The target was a Bradyrhizobium protein annotated as containing the C-terminal domain of the microcin J25-processing protein McjB: MSMGIETIHYYANVFQHLRNLRFRRPRCLEDSVGGYLFLYPYIASLELLVGVKQPPFRAHAWLQSGDLILNDAKRAVEDYSVILRFEK

The starting binder was a nanobody, numbered here sequentially along its chain: QVQLVESGGGLVQAGGSLRLSCAASGYTSGIRNMGWFRQAPGKEREGVAAMVFSTGNTLYADSVKGRFTISRDKGKNTVYLQMDSLKPEDTATYYCAALYRGRDGVYYVQWGQGTQVTVSS

Predicted complex (target, then binder):
């Protein structure tokens, strides 16, 4: 449910390293940020989500409006636990 | 890099229909999303309809839901806006826009030239 400060610090450090490591998958974050800014004027409910799963550790970013996953399949995101939510 | 050309605007009576087209050319493989904006004189530009290319999901402004439909030829970079049950308040210049990721990894928004839609009462 709620996370302690040590857990929050851990995920913040992991997220920072993922952004710096130039994985083949960093496009999911960049695509989602670009899409958020582009789609922002079209819809009242728009969220940018970042989730994690483990083991092994993986991060993913996607766009959502209500229950609709806009830029990915539902099965591609359903195993992730959301750690960051940016909303309009 | 990406060029967008709109067509299909014109004058129509209230209750009528128009279909707008936006053809993308040039470096089209990087296109992520396409959509339509509109702007009436003295008003702010507003989003109308958009499509997310990776999933085909579509988004609409509340003011046009149920009357306008964005669509795309499968595998092509031409999007359409079918506008039915047109109202005088739909009068505006309609612009196509595309979000694309360039070969340099930078994200760009390209705009078309605009096409006028005028709905008479």
């Amino acid at each position: 449910m709620s996370m302690g400060i040590e857990t929050i610090h851990y995920y913040a450090n992991v997220f920072q390293h993922l952004r710096n490591l130039r994985f083949r998958r960093p496009r999911c974050l960049e695509d989602s940020v670009g899409g958020y800014l582009f789609l922002y004027p079209y819809i009242a409910s728009l969220e940018l989500l970042v989730g994690v799963k483990q083991p092994p550790f993986r991060a993913h970013a996607w766009l959502q409006s209500g229950d609709l996953i806009l830029n990915d399949a539902k099965r591609a995101v359903e195993d992730y636990s959301v750690i960051l939510r940016f909303e309009k | 890099q990406v060029q967008l050309v709109e067509s299909g605007g014109g004058l129509v009576q209230a209750g009528g229909s128009l279909r707008l087209s936006c053809a993308a050319s040039g470096y089209t493989s990087g296109i992520r999303n396409m959509g339509w904006f509109r702007q009436a004189p003295g008003k702010e530009r507003e989003g109308v309809a958009a499509m997310v290319f990776s999933t085909g999901n579509t988004l609409y402004a509340d003011s046009v839901k149920g009357r306008f439909t964005i669509s795309r030829d499968k595998g092509k970079n031409t999007v359409y806006l079918q506008m039915d049950s047109l109202k005088p308040e739909d009068t505006a210049t309609y612009y196509c826009a595309a979000l694309y990721r360039g070969r340099d990894g930078v994200y760009y928004v390209q705009w078309g030239q605009g096409t006028q839609v005028t709905v008479s009462s």

The site combined a helical surface of the target (E30, D31, G34, G35, F38, L39) with loop residues (R27, Y42, I43, L46, L68 to D72) and strand residue S65. Initially, the binder's CDR1 and CDR3 met the helical surface, while CDR2 lay along the loop around target L70. All structures and outcomes here were computed, and none was checked by experiment.

The first mutant combined R32K in CDR1 with Y107W in CDR3, and its predicted affinity was lower than the starting design's. Both original residues had held target D31, R32 through a salt bridge and Y107 through hydrogen bonds. The mutant could not be placed reliably. Losing the tyrosine hydroxyl may have mattered, but the substitutions were not separated.

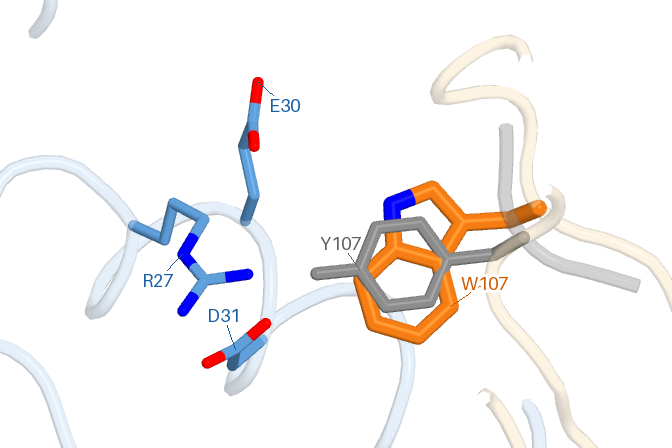
Y107W near target R27, E30 and D31, with the old side chain gray, the new one orange and target residues blue. Only one of the repeated predictions is pictured each time, with dashes for its possible hydrogen bonds; a bond that most other predictions lack is treated as absent in the text.

With G35P in CDR1 and V52I in CDR2, the modelled interface deteriorated sharply. Binder G35 had only grazed target F38 and Y42, while V52 rested against target L70 and N71. No dependable binding mode emerged. Proline restricts the backbone and isoleucine adds bulk, so either could have disturbed the fit.

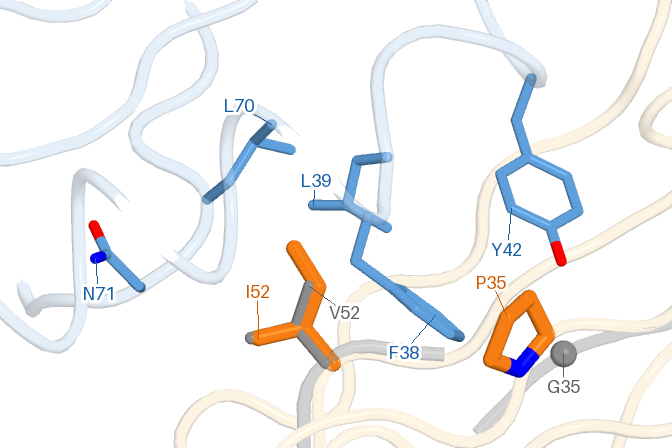
G35P and V52I overlaid on the earlier pose, near target F38, Y42, L70 and N71.

Pairing R32H with A50Q in CDR2 gave much lower predicted affinity and an uncertain placement. Histidine, being mostly neutral, was probably a poor replacement in the salt bridge to target D31. Glutamine also brought a longer, polar side chain to where a methyl group had met target Y42.

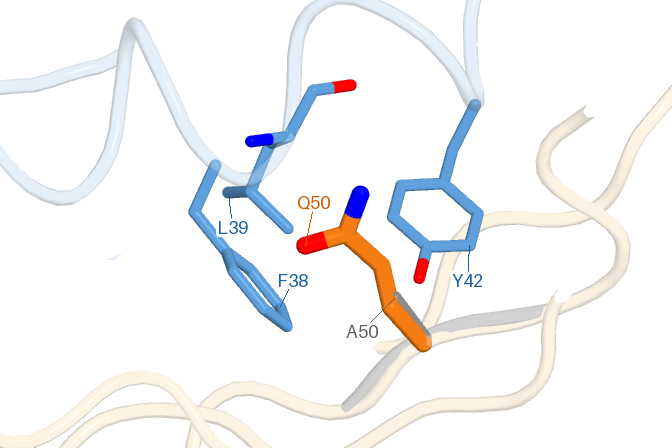
A50Q overlaid on the earlier pose, near target F38, L39 and Y42.

N33I in CDR1, together with V52S, improved the modelled interface greatly. Binder N33 had touched target F38, whereas isoleucine reached both F38 and L39, plausibly a better match for this hydrophobic patch. Serine 52 kept target L70 but let go of N71. The pose shifted: the binder's framework F37 traded target P41 for F38 and L39, and its R45 met target Y42 as A50 left it. The pair shared the credit, and this mutant became the current lead.

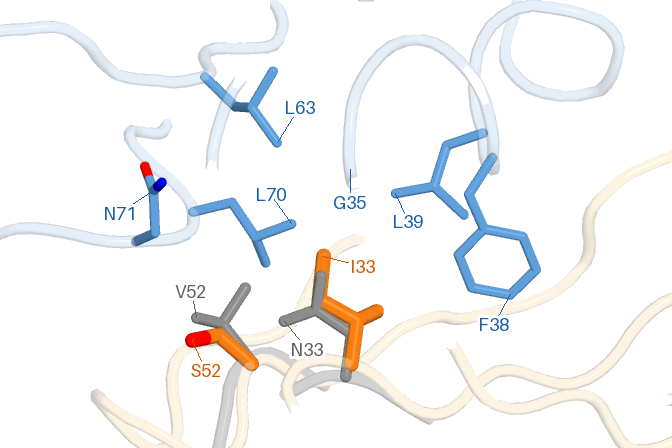
N33I and V52S near target F38, L39, L70 and N71, with the old binder overlaid on the new pose.

I33V alone made predicted affinity far lower. Removing just one carbon from the side chain touching target F38 and L39 left the binder without a reliable position. This suggested that the shifted pose depended on isoleucine's full reach.

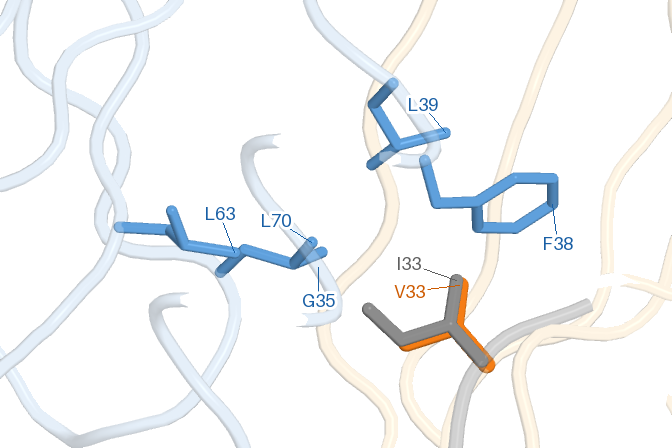
I33V overlaid on the earlier pose, near target F38, L39 and L70.

The modelled interface also deteriorated severely with I33A plus V106T in CDR3, and again no trustworthy complex formed. Binder V106 had made no consistent target contact, so the shortened side chain facing target F38 and L39 was the likelier cause.

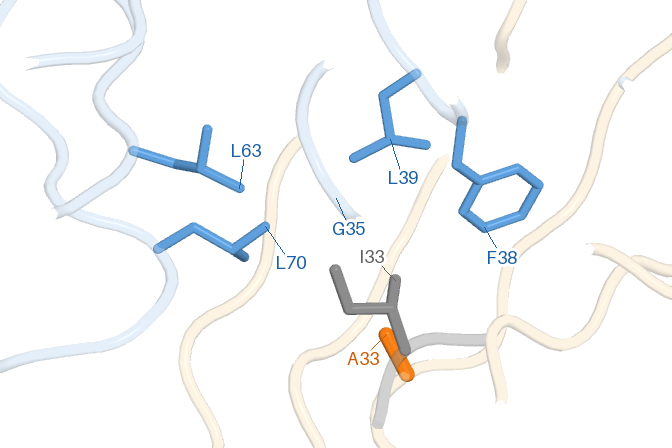
I33A overlaid on the earlier pose, near target F38, L39 and L70.

Predicted affinity was higher with S54Q in CDR2 and V109E in CDR3. Binder S54 had only brushed target N71, while the longer glutamine hydrogen-bonded to target D31. Glutamate 109 lost valine's contact with target M1 but stayed against F38, presumably through its methylene groups. Their separate contributions were unclear, and both were carried into the current lead.

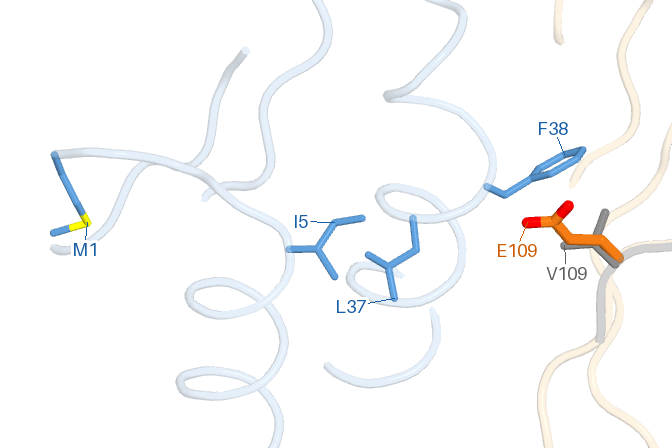
V109E near target M1, I5, L37 and F38.

The CDR2 substitutions T55E and L59I lowered predicted affinity. Glutamate 55 formed a salt bridge with target R25, but gave up threonine's hydrogen bond to the target L70 backbone and its contact with D72. Isoleucine 59 kept target L70 and gained S65, while losing I43 and L68. Binder S52 and N57 picked up bonds to the L70 backbone, and Q54 lost its bond to target D31. The new polar contacts apparently did not repay the losses.

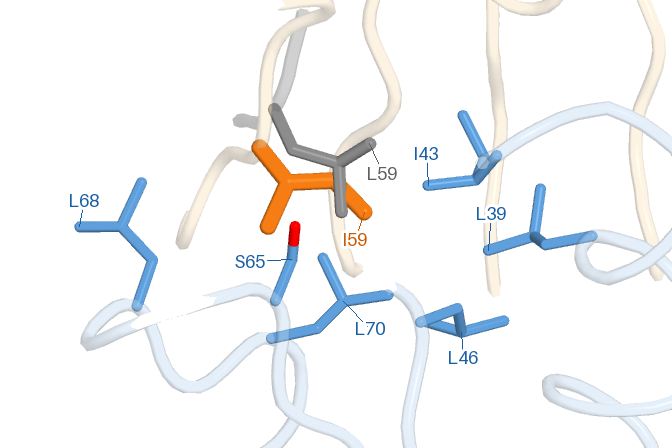
L59I near target I43, S65, L68 and L70.

F53L in CDR2 left the modelled interface essentially unchanged. Neither side chain engaged the target consistently, which probably explained the tolerance. The current lead kept F53.

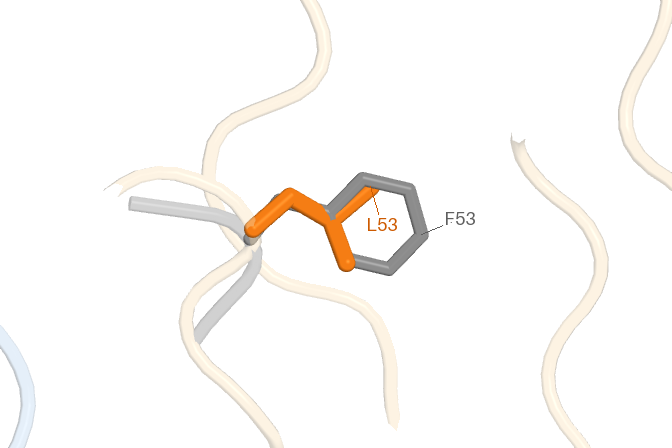
F53L, with no target residue close enough to be drawn.

For I33S with L59F, predicted affinity was much lower, and the binder's placement became unreliable. Serine removed hydrophobic bulk facing target F38 and L39, while phenylalanine may have crowded the space leucine had filled among target I43, L68 and L70. The earlier results at position 33 suggested that serine alone could have been enough.

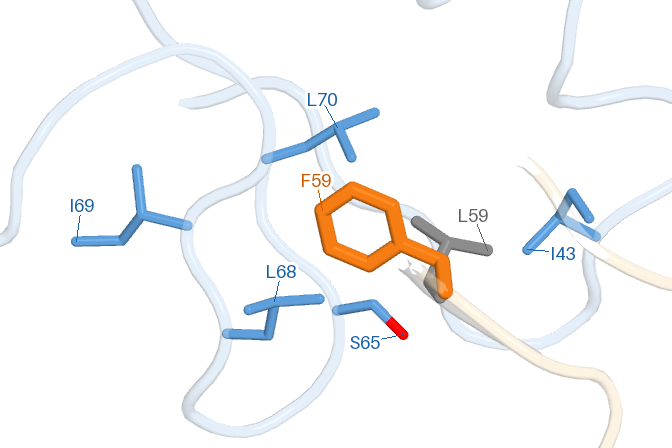
L59F overlaid on the earlier pose, near target I43, L68 and L70.

R32V combined with N57D in CDR2 caused a large deterioration of the modelled interface. Valine still touched target D31 but could not form the salt bridge. Aspartate 57 exchanged a hydrogen bond to the target I69 backbone for bonds to the backbone of D72 and A73, placing its negative charge near that of D72. Binder I33 also lost target L39, and Q54 and T55 lost their hydrogen bonds. Both substitutions plausibly suited this acidic surface poorly.

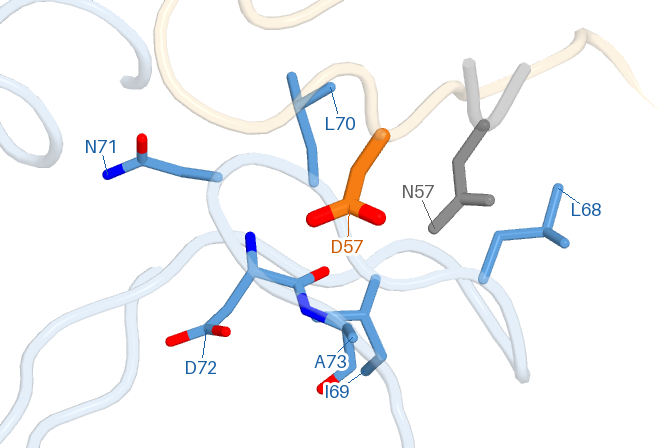
N57D near target I69, L70, D72 and A73.

Predicted affinity fell steeply with A97M and L99Y in CDR3. Both original residues had lain against target F38, with L99 also covering target G34. The mutant had no credible docked position, perhaps because two larger side chains could not fit so close to the helix.

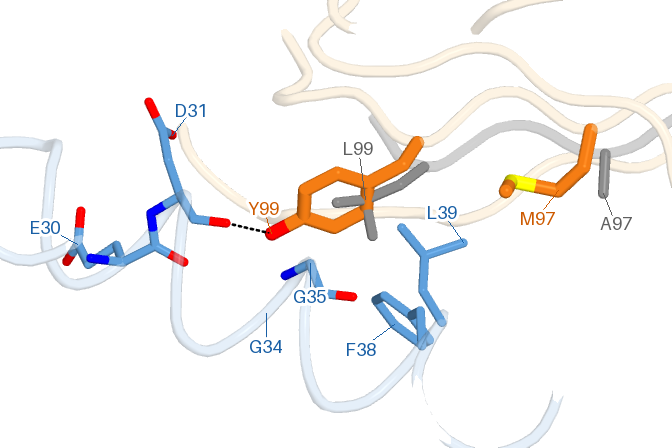
A97M and L99Y near target G34, G35, F38 and L39.

R32G with Y107S gave lower predicted affinity. Neither small replacement maintained contact with the target, so arginine's salt bridge and tyrosine's hydrogen bonds to target D31 disappeared, as did the bond from binder Q54. Binder R101 formed its own salt bridge with D31, which may have softened the loss.

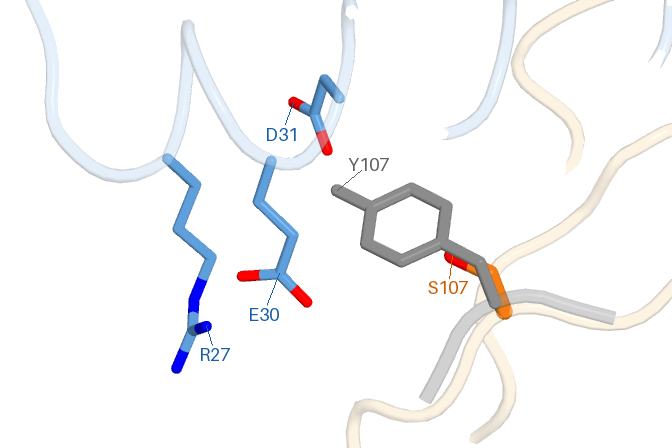
Y107S near target R27, E30 and D31.

The modelled interface improved with the single substitution L99E. Glutamate preserved leucine's contacts with target G34 and F38 and added a hydrogen bond to the target G35 backbone. Glycines leave a helix backbone accessible, which may have suited a slender side chain with a polar tip. The gain came despite binder Q54 losing its bond to target D31, and this mutant became the current lead.

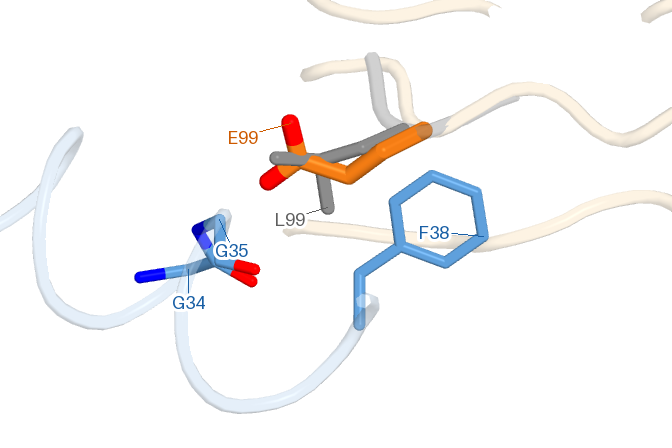
L99E near target G34, G35 and F38.

R32K with E109S made no appreciable difference to predicted affinity, and the current lead stayed. Lysine retained the salt bridge to target D31, though not arginine's backbone hydrogen bond, and serine still touched target F38. Positive charge therefore seemed sufficient at 32, which cast more suspicion on Y107W in the first mutant, although that had a different background.

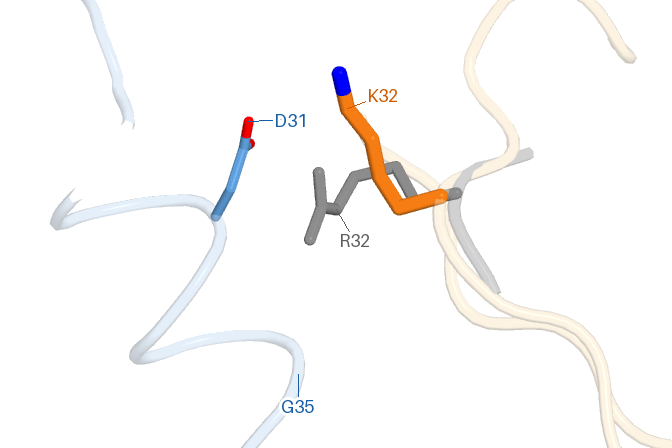
R32K near target D31 and G35.

With E99Y, the modelled interface deteriorated. Tyrosine lay against target G34, G35 and F38, but hydrogen-bonded to the backbone of target E30 instead of G35. Binder Q54 regained its bond to target D31, so that bond was a poor guide to the outcome. The bulky ring probably fitted the helix less well than glutamate.

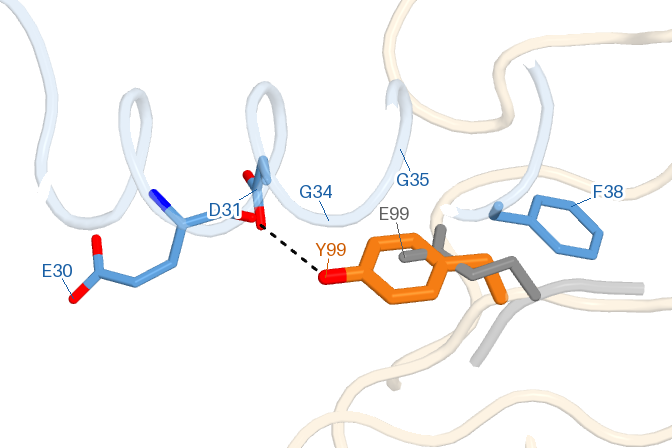
E99Y near target E30, G34, G35 and F38.

Predicted affinity held about level after G105N in CDR3. Glycine had no regular target contact, and asparagine only skimmed target R27, apparently too lightly to matter. The substitution was not retained.

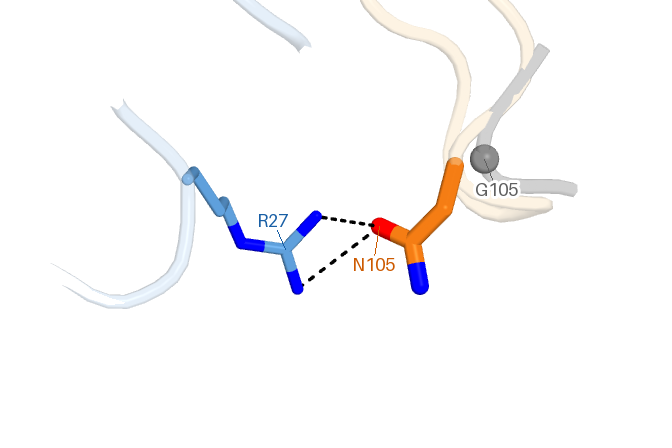
G105N near target R27.

The best design overall carried N33I, V52S, S54Q, L99E and V109E. Its interface was modelled with confidence, and its predicted affinity was far higher than at the start.

Its sequence was: QVQLVESGGGLVQAGGSLRLSCAASGYTSGIRIMGWFRQAPGKEREGVAAMSFQTGNTLYADSVKGRFTISRDKGKNTVYLQMDSLKPEDTATYYCAAEYRGRDGVYYEQWGQGTQVTVSS

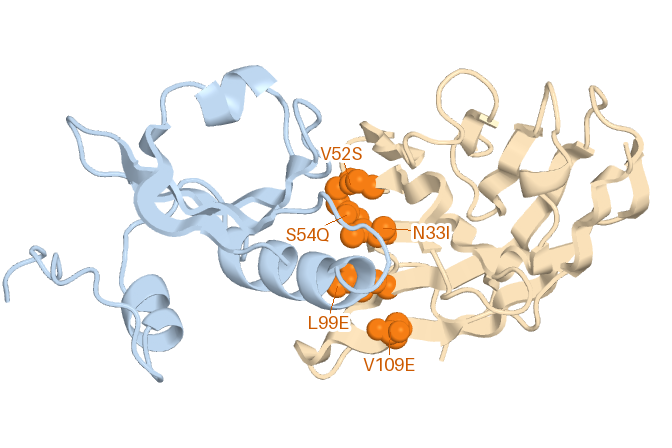
The final complex, with the target pale blue, the binder pale orange and side chains that differ from the start as orange spheres.

The predictions favored a hydrophobic core around target F38, L39 and L70, with isoleucine at binder position 33 and no smaller replacement. The binder's F37 and A97 also met F38, while framework F37, R45 and W111 surrounded target Y42. Beside this core, glutamate at binder 99 did better than leucine or tyrosine, reaching the helix backbone at target G35.

At the edges, the models favored a positive side chain at binder 32 and tyrosine at 107, both engaging target D31. Along the target's L68 to D72 loop, they favored a small S52, neutral hydrogen-bonding T55 and N57, and leucine at 59, although these were tested only in pairs. Binder positions 53, 105 and 109 tolerated the changes tried. The changes to avoid, by these predictions, were shortening residue 33 and, less certainly, removing the charge at 32, placing an acid near target D72, introducing proline at binder 35, or adding bulk at binder 50, 59, 97 or 99.